# Substitutions in a minibinder against a Paenibacillus peptidase-domain protein

The target is a peptidase S24/S26A/S26B/S26C domain-containing protein from Paenibacillus.

Target sequence: MHPNKVIPVAATGYTRKFFTLDLESTDLADREHLLLSGYSDALFALRAGDDGLDSLGVKRGDYLLFSTTAPLKSAGQISLVRQEDEFIIRETYWSGDMTELRVPGDVYPALHVPTENIRITAVLSDVIKDNELAPIVRFD

Starting binder sequence: SIYLRVKPPGVSNEDVLSFSKILKEKKKQYSTKKETMKAIAKLPLSDGQKIIYNALKIILKEEEGINV

Predicted starting complex, target first:
């Protein structure tokens, strides 16, 4: 039985544009948090900010649980990818010196970037549907 | 502000709604989050409400440096 965990919602994340993310922000008092059970990995959440994960049943506004400790795979993982100081959520495919960053499905153009220019910072571990969560508890 | 979303099991929607009501009422009576939490700790909370309470304690300690 896994204990309850408090998981921060660090930002809204996107598959179709780069976004900024500061996991070490000192202004944490306005963040959402998720109270979950059954999770053993180091986790944080992003809200899905676009429809790029629709093919996986993920709607805008759902919560994406990212793991910083899950093993990396060479293909097919939905990953939080860092390039310089920005981030993007993509399905990743390594091909030698180049990595292909896809939006799942076959509609949106992929990015092809030198593997040395990116870092996989976390891997999608689970999705929490917005409509499966209790109403917000606010402590102003 | 602190915002918490809760996923069952162990905490019902009734636990969440009733705890939110208690929190709003006690917040009006006290000037700090710390004193508000102390007042809530004295109430006969359900098991589900205790889970919510303890989550807020964790958030206050880790995010704002407040020990309740």
């Amino acid at each position: 039985m896994h204990p309850n965990k408090v998981i921060p919602v660090a930002a809204t994340g996107y598959t179709r544009k780069f976004f900024t993310l500061d996991l070490e922000s000192t202004d944490l008092a306005d963040r959402e948090h998720l109270l979950l059970s059954g999770y053993s990995d180091a986790l944080f959440a992003l809200r899905a900010g676009d429809d790029g994960l629709d093919s996986l049943g993920v709607k805008r506004g759902d919560y994406l649980l990212f793991s910083t400790t899950a093993p990396l795979k060479s293909a097919g993982q939905i990953s939080l990818v860092r390039q310089e100081d920005e981030f993007i959520i993509r399905e990743t495919y390594w091909s030698g010196d180049m990595t292909e960053l896809r939006v799942p499905g076959d509609v949106y153009p992929a990015l092809h970037v030198p593997t040395e220019n990116i870092r996989i910072t976390a891997v999608l571990s689970d999705v929490i549907k917005d409509n499966e969560l209790a109403p917000i508890v606010r402590f102003d | 502000s602190i915002y918490l979303r809760v996923k069952p099991p162990g905490v019902s929607n009734e636990d969440v709604l009733s705890f939110s009501k208690i929190l709003k009422e006690k917040k009006k009576q006290y000037s700090t989050k710390k004193e508000t939490m102390k007042a809530i700790a004295k109430l006969p909370l359900s098991d589900g409400q205790k889970i919510i309470y303890n989550a807020l304690k964790i958030i206050l300690k880790e995010e704002e440096g407040i020990n309740v």

Every structure and effect described here comes from a computational prediction, not from measurement.

## Variant 1: R5H

Binder Arg5 sits in the binder's strand, where it forms a salt bridge with target Asp130 and hydrogen bonds to Tyr63 and the backbone of Asp130 and Ala134. Bearing the R5H substitution, the binder is predicted to bind less strongly.

His5 keeps the backbone pairing with target His33 and Leu35 and adds a hydrogen bond to Glu32, but loses arginine's other polar links. Histidine is probably too short, and too seldom charged, to replace them. The starting design remains the running best.

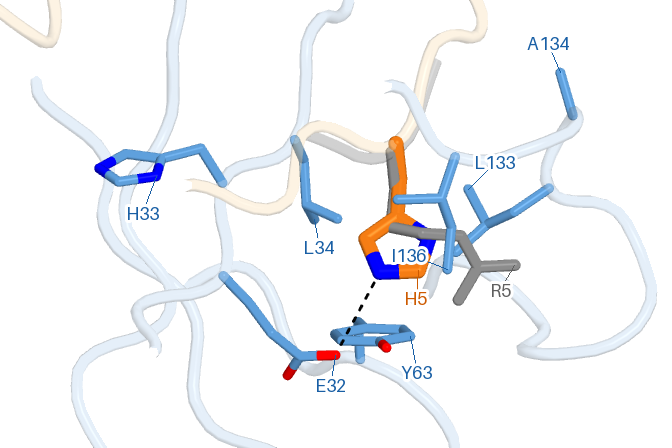
R5H, with the old side chain in gray, the new one in orange and target residues, including Glu32, Tyr63 and Ala134, in blue. Only one of the repeated predictions is pictured each time, with dashes for its possible hydrogen bonds; the discussion ignores those that don't recur across predictions.

## Variant 2: R5E/K33R

R5E reverses the charge facing target Asp130, and K33R changes a lysine in binder helix 2 that rests on target Phe139. The model says R5E/K33R greatly weakens the interface.

The binder cannot be placed reliably, so its new contacts are unknown. Repulsion between binder Glu5 and target Asp130 is plausible, though K33R may contribute. Neither substitution is kept.

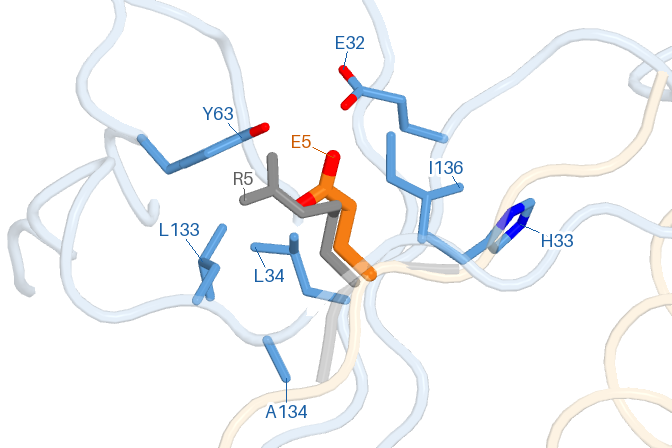
R5E, shown with target Glu32, Leu34, Tyr63 and Leu133.

## Variant 3: S1W/R5S

The binder's terminal Ser1 hydrogen-bonds with target Ala29, Asp30 and Asp140, while its Arg5 reaches target Tyr63 and Asp130. In summary, S1W/R5S is a large predicted setback.

Trp1 only grazes the target. Ser5 retains the strand pairing and bonds to target Glu32, but no longer reaches Tyr63 or Asp130, and binder Lys33 and Thr36 lose contact with target Phe139. Polar losses at both positions may be responsible, and the pair is dropped.

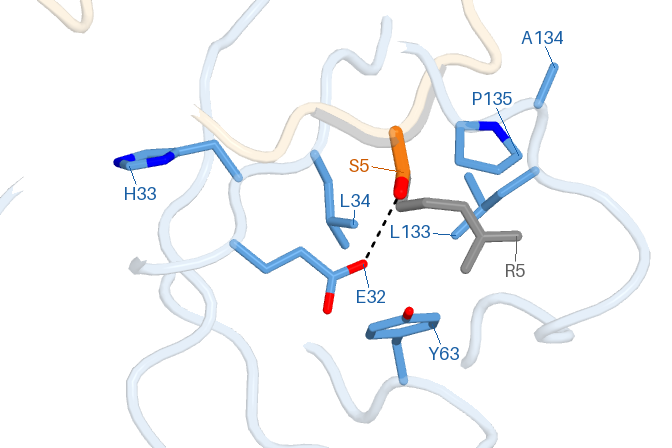
R5S among target Glu32, His33, Tyr63 and Leu133.

## Variant 4: L4F/I51L

Leu4 in the binder's strand lies against target His33 and Leu35, while Ile51 in binder helix 3 just brushes target Asn4 and Leu35. The modelled interaction of the L4F/I51L variant loses much strength against the running best.

Phe4 trades side-chain contact with target Leu35 for Val137, and Leu51 settles against target Asn4. Binder Arg5 and Lys7 each lose some packing, suggesting that the ring disturbs the strand's fit, though the two substitutions cannot be separated. Both are discarded.

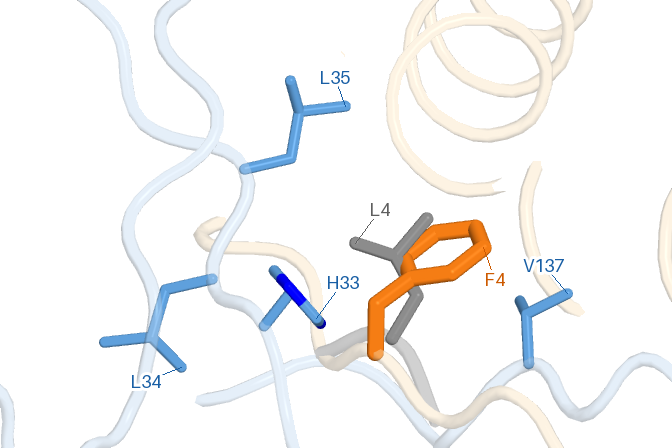
L4F beside target His33, Leu34, Leu35 and Val137.

## Variant 5: K27R/I58E

Lys27 in binder helix 1 touches target Phe139, and Ile58 in binder helix 3 touches target Val6. For the K27R/I58E variant, the predicted strength of binding grows.

Arg27 now contacts both Phe139 and Asp140 of the target, Glu58 still meets target Val6, and binder Tyr3 gains a hydrogen bond from its backbone to target His33. Arginine's broad, positive end may suit the neighboring aromatic and acidic residues, but either substitution could account for the gain. This variant becomes the running best.

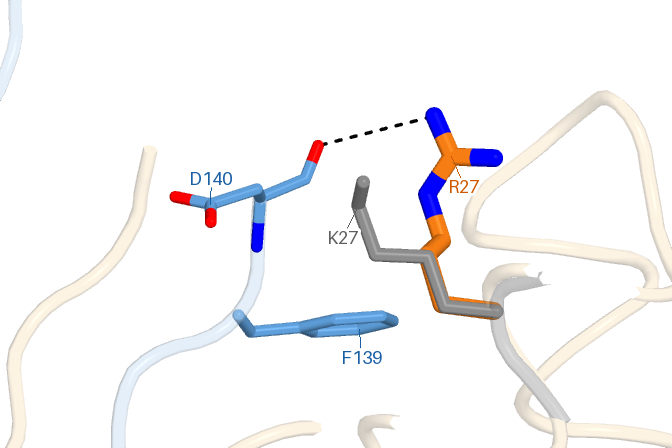
K27R next to target Phe139 and Asp140.

## Variant 6: K21S

Lys21 in binder helix 1 has no lasting contact with the target. As for the consequences of K21S, predicted binding holds about level.

Ser21 makes no lasting contact either, which probably explains why the lost length and charge matter little. The running best keeps Lys21.

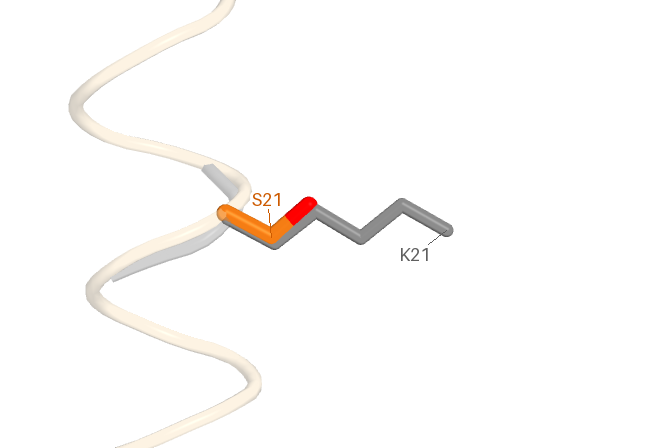
K21S, with no target residue near enough to be drawn.

## Variant 7: R5Y/I59H

Binder Arg5 bonds to target Tyr63 and Asp130, although it also lies near the like charge of target Arg47. Ile59 in binder helix 3 rests against target Val6 and His33. Bearing the R5Y/I59H substitutions, the binder is expected to bind far less strongly.

No dependable arrangement of the complex emerges. Removing the salt bridge and making a packing residue more polar could both be costly. The running best is unchanged.

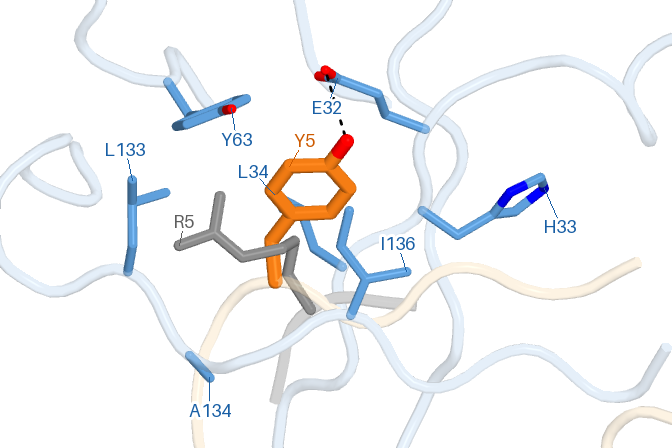
R5Y, shown with target Glu32, Tyr63, Leu133 and Ile136.

## Variant 8: P8G

Pro8, in the loop just after the binder's strand, leans on target Leu35 in the running best. The model says P8G strengthens the interface.

Gly8 only skims target Ser37, and binder Lys7 loses its contact with target Leu133, so the contacts do not explain the gain. A more flexible backbone may relieve strain at the end of the strand. P8G joins K27R/I58E in the running best.

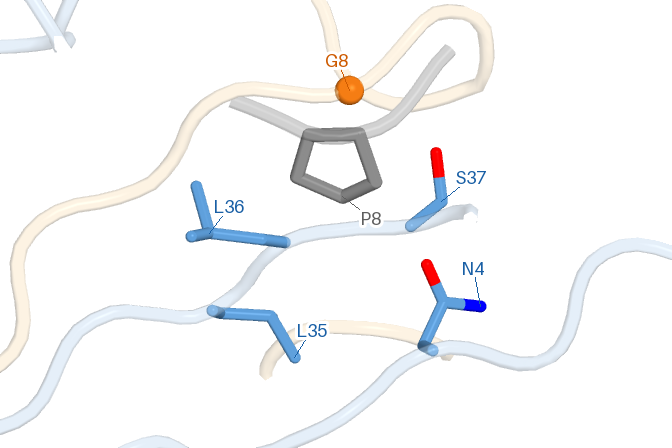
P8G near target Asn4, Leu35, Leu36 and Ser37.

## Variant 9: V6I/K57R

Val6 in the binder's strand touches target Leu35 and pairs with the backbone of target Ala134, while Lys57 in binder helix 3 has no stable target partner. In summary, V6I/K57R is predicted to be a roughly neutral change.

Ile6 reproduces valine's contacts, and Arg57 finds no stable partner either. The site appears to accept a slightly larger branched hydrophobic residue without rewarding it. Neither substitution is carried forward.

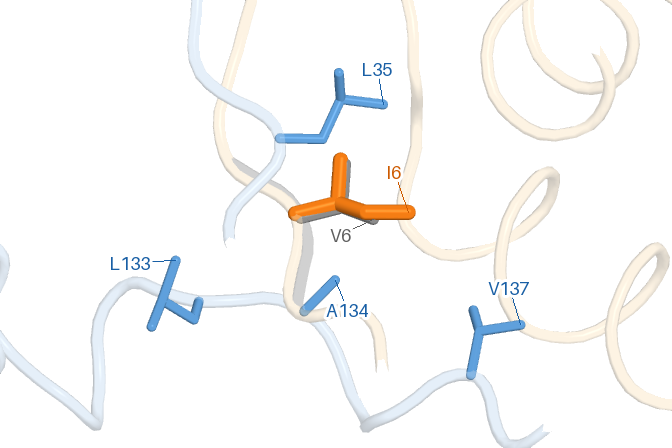
V6I among target Leu35, Leu133, Ala134 and Val137.

## Variant 10: S1Y/V16F

In the running best, binder Ser1 hydrogen-bonds to target Asp140, and Val16 in helix 1 sits against target Ala134. The computed interaction of the S1Y/V16F variant loses a great deal of strength against the running best.

Tyr1 bonds with target Ala29 and Arg138 but loses the hydrogen bond to Asp140, and Phe16 spreads across target Ala134 to Val137. Meanwhile, binder Arg5 loses contact with target Leu34, and binder Leu17 with target Pro135. One or both rings may make new contacts at the expense of the existing fit. The pair is not kept.

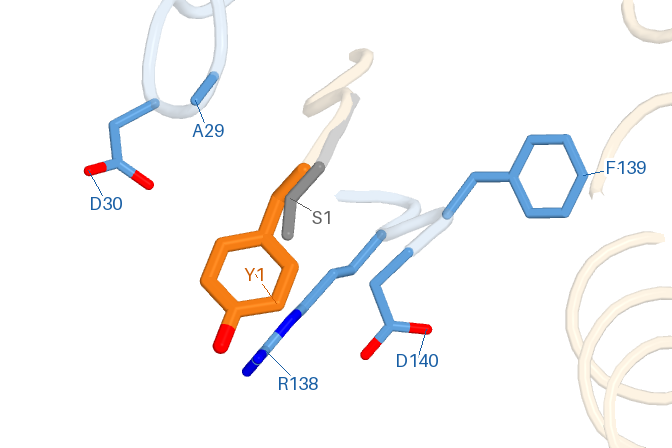
S1Y with target Ala29, Asp30, Arg138 and Asp140.

## Variant 11: R5I/I59S

R5I puts a hydrophobic side chain where binder Arg5 bonds to target Tyr63 and Asp130. I59S shortens the binder residue that covers target Val6 and His33. For the R5I/I59S variant, the predicted strength of binding shrinks sharply.

The model finds no trustworthy placement for the binder. Isoleucine cannot make arginine's side-chain bonds, and serine offers little nonpolar surface, so either could be to blame. The running best stands.

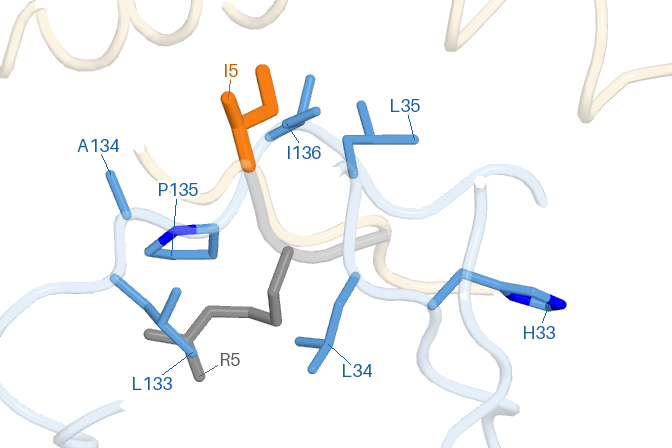
R5I, shown with target Leu34, Leu133, Ala134 and Ile136.

## Variant 12: Y3E/R5T

Tyr3 in the binder's strand lies against target Glu32, Ile136 and Arg138. Two places along, Arg5 bonds to target Tyr63 and Asp130 and to the backbone of Leu133 and Ala134. As for the consequences of Y3E/R5T, predicted binding worsens greatly.

Glu3 gains a salt bridge with target Arg138 but sits near the like charge of Asp30. Thr5 keeps only the strand pairing and contact with target Leu34, and binder Val6 loses its backbone bond to target Ala134. The new salt bridge seems unable to offset these losses, and both substitutions are dropped.

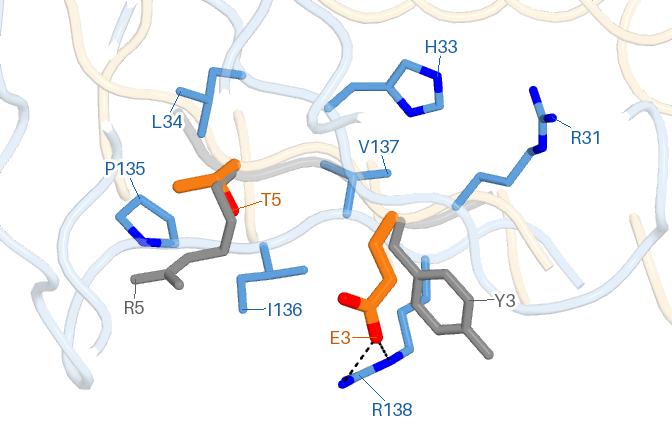
Y3E/R5T alongside target Arg31, His33, Leu34, Ile136 and Arg138.

## Variant 13: R5Y

Binder Arg5, the partner of target Tyr63 and Asp130, becomes tyrosine with no accompanying change. Bearing the R5Y substitution, the binder is predicted to bind much less strongly.

Tyr5 preserves the strand pairing and the packing against target Leu34, Leu133 and Ile136, and adds a hydrogen bond to Glu32. Arginine's salt bridge and side-chain hydrogen bonds are gone, which suggests that filling this site is not enough without its polar network. Arg5 stays.

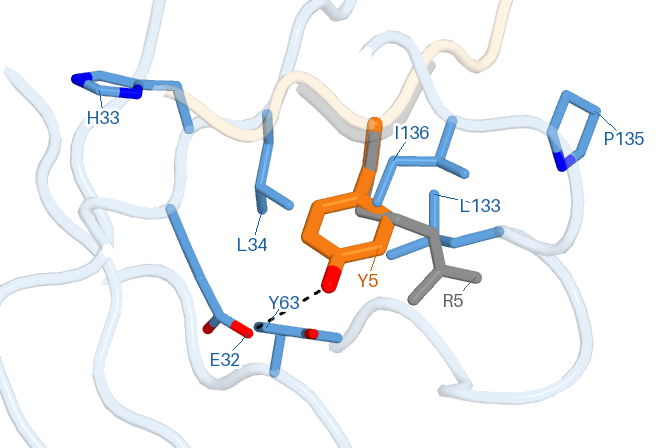
R5Y among target Glu32, Leu34, Tyr63, Leu133 and Ile136.

## Variant 14: L4Q/L23F

Binder Leu4 contacts target His33 and Leu35, and Leu23 in binder helix 1 contacts target Phe139. The model says L4Q/L23F severely weakens the interface.

The binder's position is too uncertain for contacts to be read. Glutamine may be too polar beside target Leu35, or phenylalanine may crowd Phe139. The running best retains both leucines.

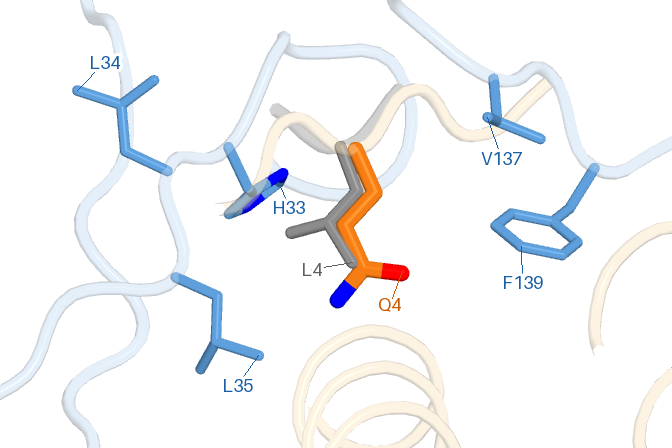
L4Q, shown with target His33, Leu35, Val137 and Phe139.

## Variant 15: R5V/V6T

Binder Arg5 bonds to target Tyr63 and Asp130, and its neighbor Val6 touches target Leu35 and pairs with Ala134. In summary, R5V/V6T is a major predicted setback.

Val5 keeps the strand pairing and nonpolar contacts but none of arginine's side-chain bonds. Thr6 still touches target Leu35 but loses the backbone bond to Ala134. The missing arginine is a likely cause, given the single substitutions at that position, though V6T may add to it. Neither is kept.

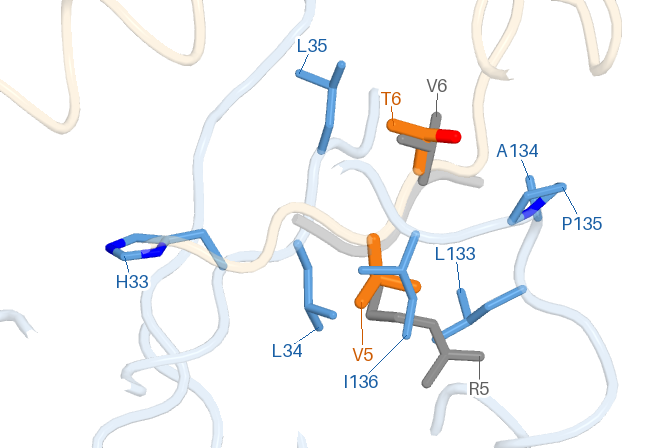
R5V/V6T beside target Leu34, Leu35, Leu133, Ala134 and Ile136.

## Variant 16: S1R

Binder Ser1 touches and hydrogen-bonds to target Asp140. The modelled interaction of the S1R variant roughly keeps the strength of the running best.

Arg1 forms a salt bridge with target Asp140 and backbone bonds with Ala29 and Asp30, and binder Arg27 gains a bond to the Asp140 backbone. These bring no clear benefit, perhaps because polar contacts between chain ends compete with water. Ser1 is retained.

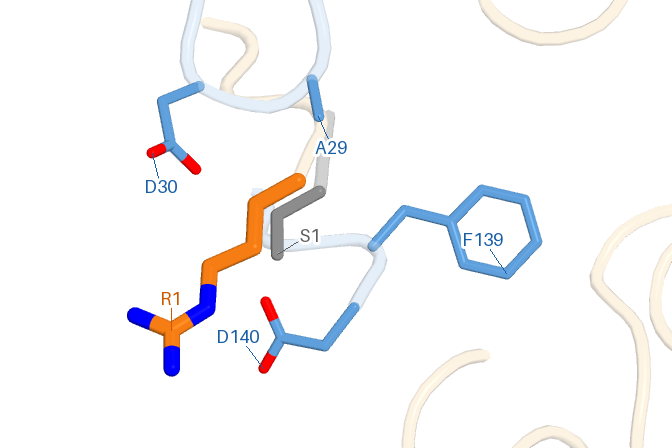
S1R near target Ala29, Asp30, Phe139 and Asp140.

## The resulting design: P8G/K27R/I58E

The overall best design is variant 8, which carries P8G/K27R/I58E. It is predicted to bind far more strongly than the starting design, and its interface is modelled with confidence.

Final binder sequence: SIYLRVKGPGVSNEDVLSFSKILKEKRKQYSTKKETMKAIAKLPLSDGQKIIYNALKEILKEEEGINV

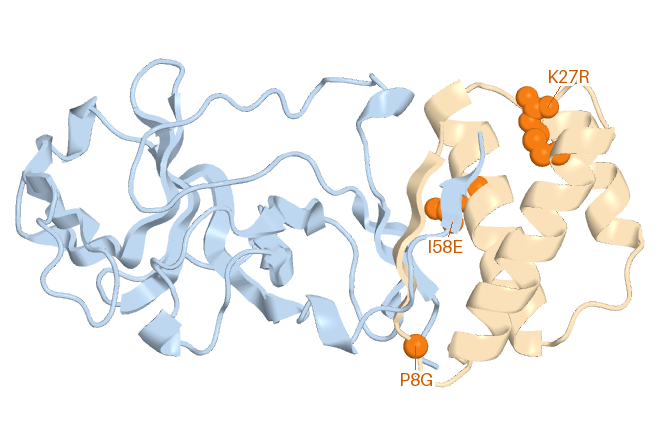
The whole final complex, with the target in pale blue, the binder in pale orange and the P8G/K27R/I58E substitutions as orange spheres.

## What this target wants from a binder

The predictions favor a binder strand, residues 2 to 7, that pairs with target His33 and Leu35 on one side and Ala134, Val137 and Phe139 on the other. Its clearest requirement is arginine at position 5, whose length and charge appear suited to target Asp130, Tyr63 and the nearby backbone. Around it, the favored strand has aromatic Tyr3, aliphatic Leu4 and valine or isoleucine at position 6. Just beyond it, glycine is preferred to proline at position 8.

In the favored helices, binder Leu23, Arg27, Lys33, Thr36 and Met37 surround target Phe139. Binder Val16 and Leu17 lay aliphatic side chains on target Ala134 and Pro135, and binder Ile59 does so on target Val6 and His33. Arg27 and Glu58 are supported only as a pair.

The predictions disfavor every tested replacement of Arg5. They also disfavor variants with aromatic rings at binder positions 1, 4, 16 or 23, glutamate at 3, or polar residues at 4, 6 or 59, although each of these comes with a second substitution. Extra contacts alone do not ensure stronger predicted binding.